Nanobody mutations against an HMA domain-containing protein

The target is an HMA domain-containing protein from an endosymbiont of Galathealinum brachiosum.

Target sequence: MSEQHYFRINGLNDESCVLKIEKALQAKSGVESFEIDFESEMAFIKSELSAEEISRVIDKEGYNAILIPE

Starting nanobody, numbered sequentially: QVQLVESGGGSVQAGGSLRLSCAASGQTDSVAAMGWFRQAPGKEREGVAALGRFTGKTYYADSVKGRFTVSLDNAKNTVYLQMNSLKPEDTALYYCAAGQFSGYDYLDPEYYDYWGQGTQVTVSA

Structure prediction before any mutation:
């Protein structure tokens, strides 16, 4: 069952960082959709994966993903 | 899967206005961005205006800034393009597009997974 999660992403130094995160999330099975905004450093992610699993995907690329409570 | 249906195209004289509509149906929960693209004969498709569904941010090509406005009605899953002060160079087939994955460049057509059939806009001098 897909759920929507909101993250703040630390470590975004330039807009090309968004591309790395996009590619990592698109490659992960179970990620249904996302929007990543460089200026606000936020990510909106709809996925079958848990928030913890999603944050690990982002963290593996060298960034720090912090779940924002609803 | 997402289906997109455009409407509102037509012919107007330069200086006129048109409002395009694009109704989305299907698995619209998975749409992260919606946008408008256009293609004139012999030219590549180009981004015109787009909107991020989470952020609400809008993006415009330089050639349409101040004249076109994109907006979204989430309750109806419908994106609009208000086109004012139309010029002959705005003549093109206008496409609505929706994408599941957005962030880097909302006016890049490669970010969009679903496309409408297009609606013709013709602006006469």
């Amino acid at each position: 069952m897909s759920e929507q999660h909101y993250f703040r992403i630390n470590g975004l130094n330039d807009e090309s960082c968004v591309l790395k995160i996009e590619k990592a999330l698109q490659a992960k099975s179970g990620v249904e959709s996302f929007e990543i905004d460089f200026e606000s450093e936020m990510a909106f992610i709809k996925s079958e994966l848990s928030a913890e699993e999603i944050s690990r995907v982002i963290d593996k690329e060298g960034y720090n993903a912090i779940l924002i409570p609803e | 899967q997402v289906q997109l249906v455009e409407s509102g195209g037509g012919s107007v004289q330069a200086g006129g206005s048109l409002r395009l509509s694009c109704a989305a149906s299907g698995q619209t929960d998975s749409v992260a961005a919606m946008g408008w693209f256009r293609q004139a004969p012999g030219k590549e498709r180009e981004g015109v205006a787009a909107l991020g569904r989470f952020t609400g941010k809008t993006y415009y090509a330089d050639s349409v800034k101040g004249r076109f406005t994109v907006s979204l009605d989430n309750a109806k899953n419908t994106v609009y393009l208000q086109m004012n002060s139309l010029k002959p160079e705005d003549t093109a087939l206008y496409y609505c597009a929706a994408g599941q994955f957005s962030g880097y460049d909302y006016l890049d057509p490669e970010y969009y997974d679903y496309w409408g059939q297009g609606t013709q806009v013709t602006v006469s001098a």

All structures and binding changes here are computer predictions, not laboratory measurements.

How does G103D+Y111I stack up against the starting nanobody on predicted binding? It falls behind. In the binder's CDR3, G103 only grazes target V18, E22 and I36, while Y111 rests against and hydrogen-bonds to E22 on the target's helix. The mutant has no reliable pose. Aspartate near E22 could be repelled, and isoleucine cannot form the tyrosine's bond. The starting design remains the current lead.

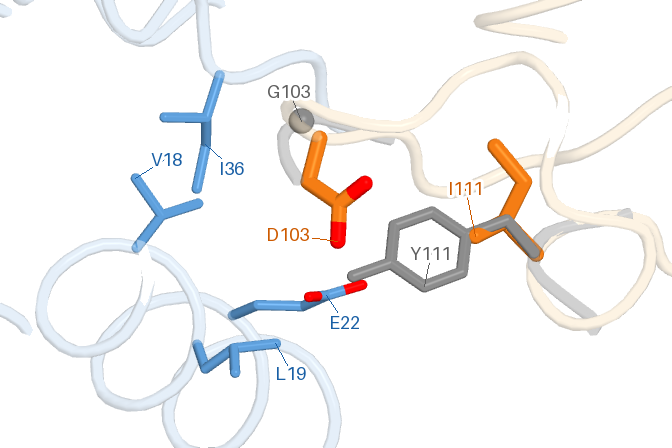
G103D+Y111I near target V18, L19, E22 and I36, with old side chains gray, new ones orange and target residues blue. Throughout, dashed lines are the polar contacts of just the one model drawn; the text counts only contacts that most of the models share.

Does F54H+Y106R help or hurt predicted binding? It helps greatly. In CDR2, H54 keeps the phenylalanine's packing against target E35 and F44 and its backbone bond to E35. In CDR3, R106 replaces the tyrosine's hydrogen bond to E35 with a salt bridge and also bonds to the backbone of target I36. A positive charge beside this acidic strand is the likeliest explanation, though neither mutation is tested alone. Both enter the current lead.

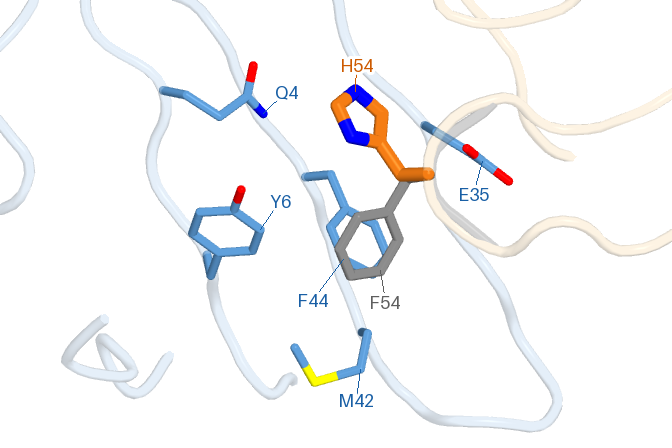
F54H beside target Q4, Y6, E35, M42 and F44.

Is S102G+Y111I predicted to give the target a stronger partner than the current lead? No, a weaker one. The binder's G102 retains the backbone hydrogen bonds to target F34 and I36 but loses the serine's contact with E35, and I111 gives up the hold on target E22. Glycine may also make this stretch of CDR3 too flexible. Neither mutation is kept.

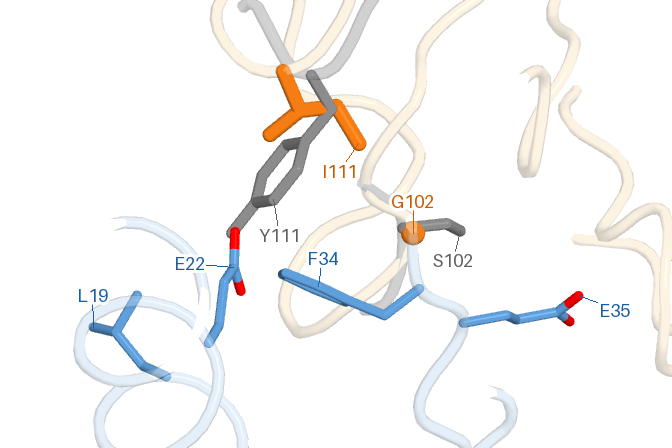
S102G+Y111I with target L19, E22, F34 and E35.

Where does F101D+G103Y stand against the current lead on predicted binding? Far behind, with no dependable pose. The binder's F101 lies between the target's helix and strand, against Q26, E32, S33 and F34. Aspartate would remove that broad ring and bring negative charge near target E32, while tyrosine at 103 may crowd a spot that held no side chain.

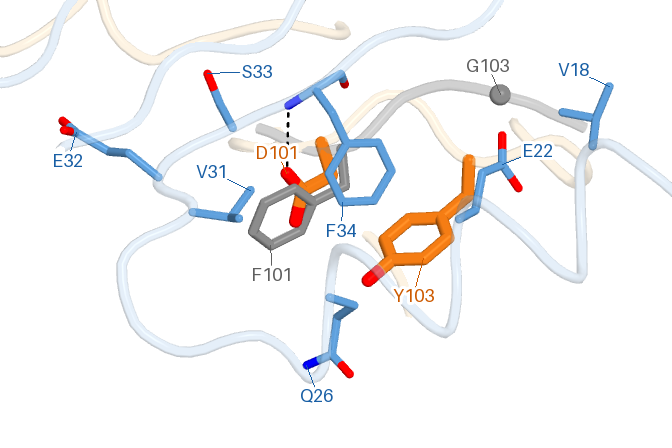
F101D+G103Y among target V18, E22, Q26, V31, E32, S33 and F34.

Is Q100A+F101L expected to help or hurt binding? It hurts badly, and no convincing complex emerges. In the current lead, Q100 touches target S33, hydrogen-bonds to the backbone of E32 and pairs its own backbone with F34. Alanine cannot make the side-chain bond, and leucine, although hydrophobic, lacks the flat face of the binder's F101. Either loss could matter.

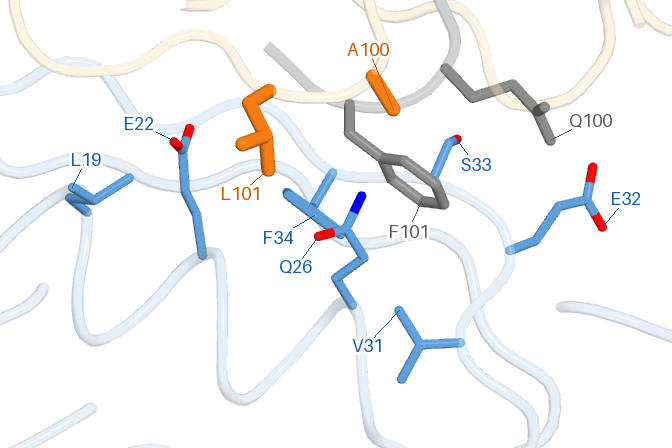
Q100A+F101L near target L19, E22, Q26, V31, E32, S33 and F34.

Would D29R+G103R make a stronger predicted partner? No, a much weaker one, without a trustworthy pose. D29 in CDR1 now only brushes target K46, and arginine would put like charges together there. At binder position 103, arginine might seem suited to target E22, but its bulk may not fit where glycine sits. The current lead stays.

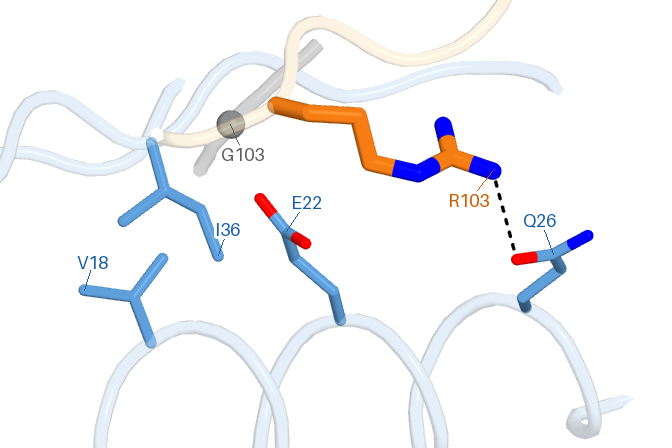
G103R beside target V18, E22, Q26 and I36.

How does T55S+S102H compare with the current lead on modelled binding? It trails. In CDR2, S55 keeps the threonine's hydrogen bonding to target E35 but loses its packing on E35, D37 and F44, which suggests that the methyl group is useful. The binder's H102 makes the same contacts as serine, while its R106 loses the salt bridge to target E35. The mutant is dropped.

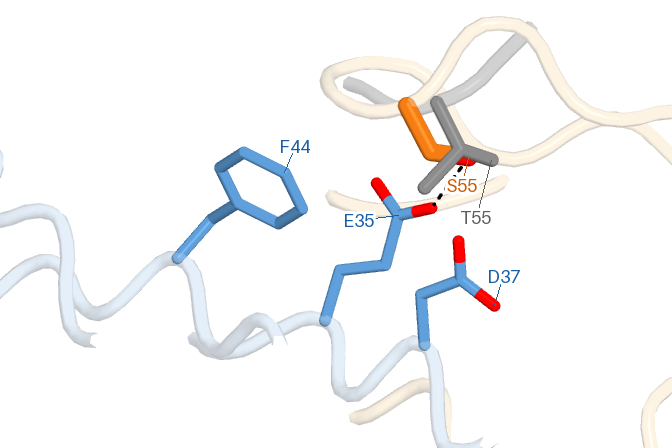
T55S with target E35, D37 and F44.

Does D29S+F101L improve or harm predicted binding? It does major harm. The binder's S29 picks up contact with target E32, but L101 lies against E22 and F34, giving up the ring's contacts with Q26, E32 and S33. Neighboring Q100 shifts its hydrogen bond from the target's E32 backbone to Q26, and binder T55 loses some packing. Leucine appears to seat the loop differently, though D29S may contribute.

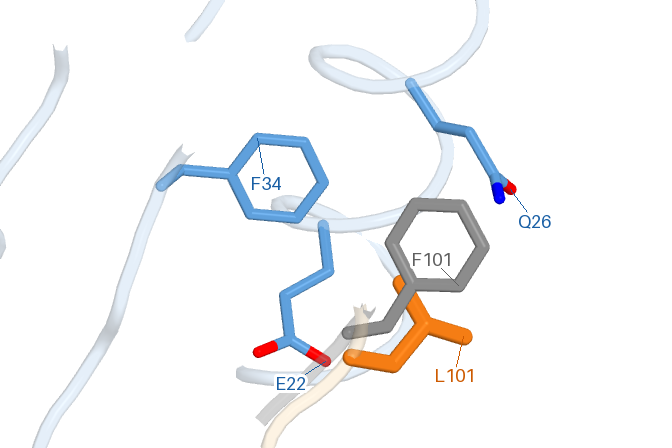
F101L with target E22, Q26 and F34, the old binder laid onto the new pose.

Does R53W+K57Y offer the target a stronger partner in the prediction? No, a weaker one. Binder position 53 bonds to target E35 through its backbone, and tryptophan leaves that unchanged. Y57 touches target D37 and hydrogen-bonds to S40, but forfeits the lysine's salt bridges to D37 and E39. Removing positive charge from CDR2 plausibly costs more against this acidic surface than the new contacts repay.

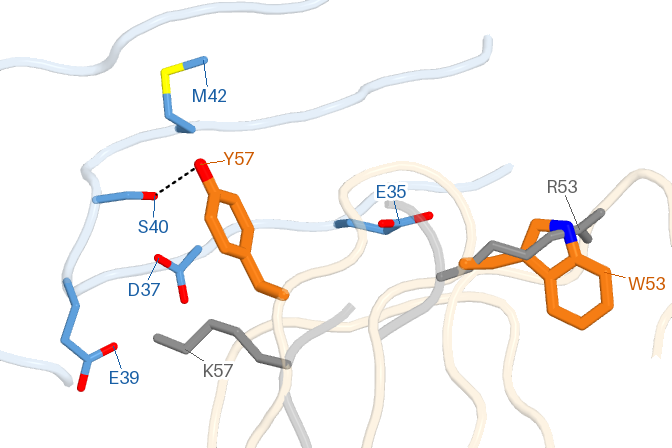
R53W+K57Y near target E35, D37, E39, S40 and M42.

How does Y104F+R106Y measure up on predicted binding? It lands far behind the current lead. The binder's F104 keeps its contact with target E15 and backbone bond to E22, trading L19 for F38. Restoring tyrosine at 106 replaces the salt bridge to target E35 with a hydrogen bond and removes the bond to I36. This supports arginine as a source of the earlier gain, although Y104F may share the blame.

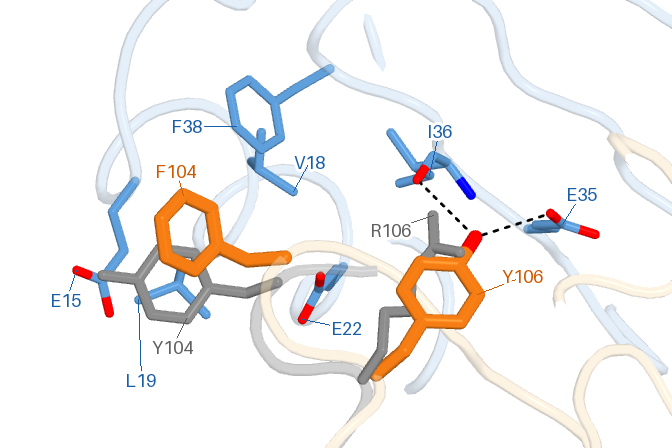
Y104F+R106Y with target E15, V18, L19, E22, E35, I36 and F38.

Does S30D+S102L help or hurt in the model? It helps predicted binding. In CDR1, D30 forms a salt bridge with target K46, despite sitting near the like charge of E32. The binder's L102 preserves the backbone bonds to target F34 and I36 and the packing on E35. Its H54 gains hydrogen bonds to target Y6 and E35, while T55 and K57 lose some contacts. The new charge pair may outweigh those losses, and both mutations join the current lead.

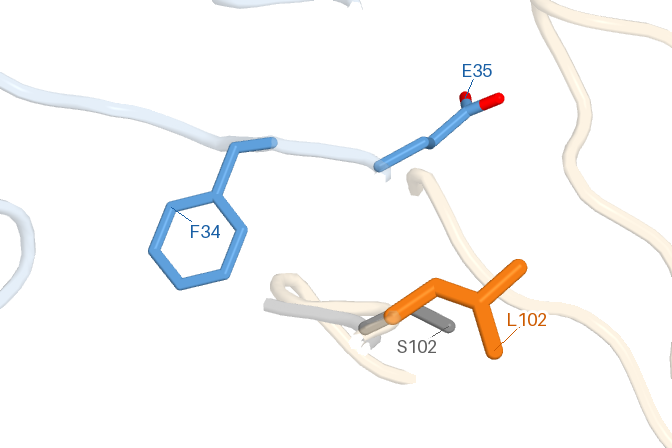
S102L beside target F34 and E35.

Is F101L+R106L expected to be a stronger partner than this current lead? No, a far weaker one, with no credible pose. The binder's R106 now pairs with target D37 and E39 and rests on F38, and leucine cannot replace those ionic contacts. The mutant also lacks the ring that covers target Q26, S33 and F34, so the two effects cannot be separated.

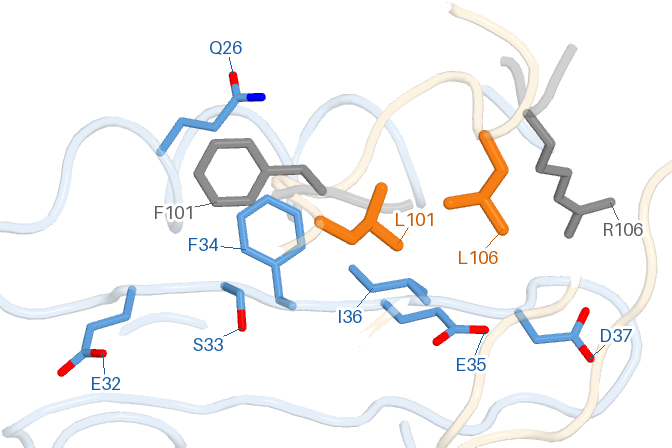
F101L+R106L near target Q26, E32, S33, F34, E35, I36 and D37.

How does Q100K+Y111K stack up on computed binding? It comes out ahead. The binder's K100 loses the glutamine's bond to the target's E32 backbone, but touches S33 and keeps the backbone pairing with F34. Binder Y111 has no persistent contact in the current lead, whereas K111 forms a salt bridge with target E22. Added positive charge probably suits this acidic face, though the credit cannot be divided. Both mutations are carried forward.

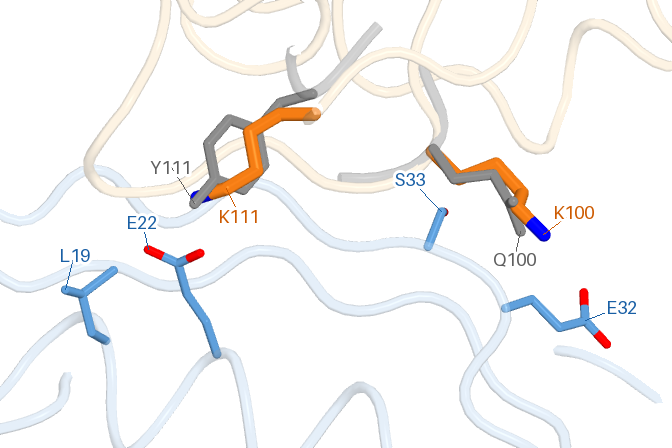
Q100K+Y111K with target L19, E22, E32 and S33.

Does G103W+R106F help or hurt the binding prediction? It hurts severely. The binder's W103 nestles against target V18, L19 and E22 and hydrogen-bonds to E22. F106, however, merely leans on target E35, losing the arginine's contacts with I36, F38 and E39. The new contacts on the helix apparently cannot make up for this, or the tryptophan may itself displace the loop.

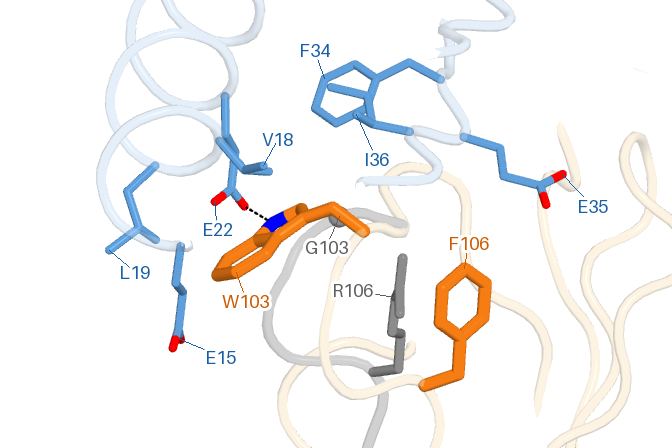
G103W+R106F among target E15, V18, L19, E22, F34, E35 and I36.

Is L102M+Y104W a stronger predicted partner for the target? No, a roughly equivalent one. The binder's M102 repeats the leucine's contacts with target F34, E35 and I36. W104 keeps the tyrosine's packing on target E15, V18 and F38 and backbone bond to E22, and also reaches D14. Both positions seem to tolerate a similar side chain, and the current lead is retained.

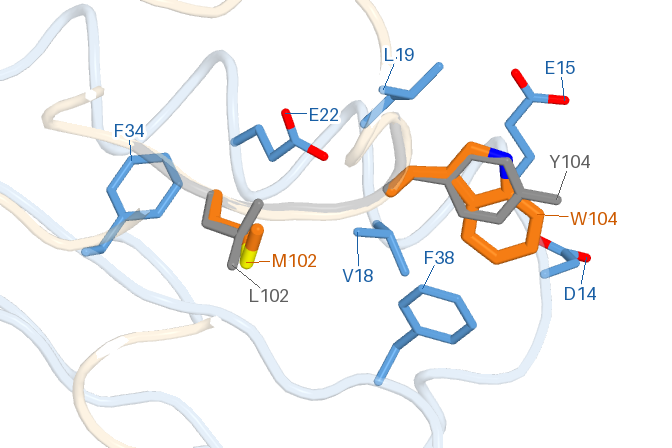
L102M+Y104W with target D14, E15, V18, L19, E22, F34 and F38.

Where does G52N+F101L rank against the current lead on predicted binding? Far below it, with no reliable pose. G52 in CDR2 sits just within reach of target E35, where asparagine could be cramped. Binder position 101 again loses its ring against target Q26 and E32 to F34. Every mutant containing F101L fares much worse, whatever accompanies it, which points to that mutation as a likely cause.

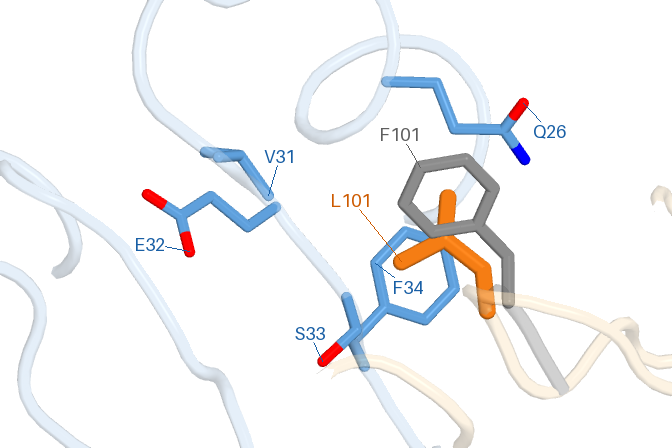
F101L near target Q26, V31, E32, S33 and F34, the mutant laid onto the earlier design's pose.

The best design overall carries S30D+F54H+Q100K+S102L+Y106R+Y111K. It has a confidently modelled interface and is predicted to bind far better than the starting nanobody.

Final sequence: QVQLVESGGGSVQAGGSLRLSCAASGQTDDVAAMGWFRQAPGKEREGVAALGRHTGKTYYADSVKGRFTVSLDNAKNTVYLQMNSLKPEDTALYYCAAGKFLGYDRLDPEKYDYWGQGTQVTVSA

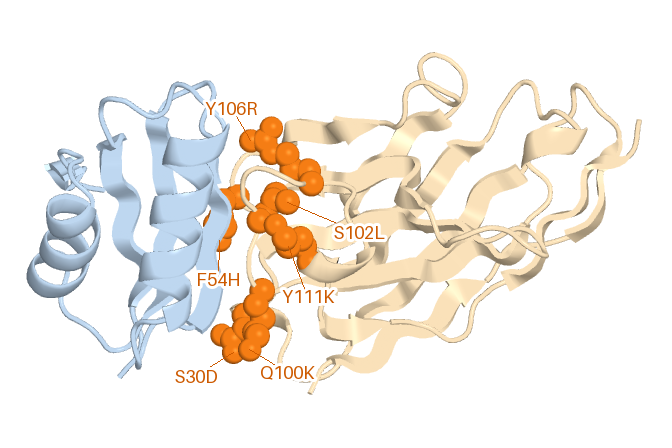
The whole final complex, with the target pale blue, the binder pale orange and side chains that differ from the start as orange spheres.

The predictions favor a binder whose CDR3 backbone, at positions 100 and 102, pairs with the target's strand at F34 and I36. They favor phenylalanine at binder position 101, between that strand and the helix, leucine or methionine at 102, and a large aromatic residue at 104 against target E15, V18 and F38. In CDR2, the preferred design holds target E35 through backbone bonds and T55, with H54 and T55 packed on target F44.

Around this core, the predictions favor complementary charges: binder R106 by target E39, K57 by D37, K111 by E22, and D30 by the basic K46, with lysine also accepted at 100. They disfavor replacing binder F101 with leucine or aspartate, removing the charge at 57 or 106, trimming T55, putting isoleucine at 111 or glycine or histidine at 102, and adding side chains at G103. Because the mutations all come in pairs, each single-position preference is an inference, best supported for F101 and R106.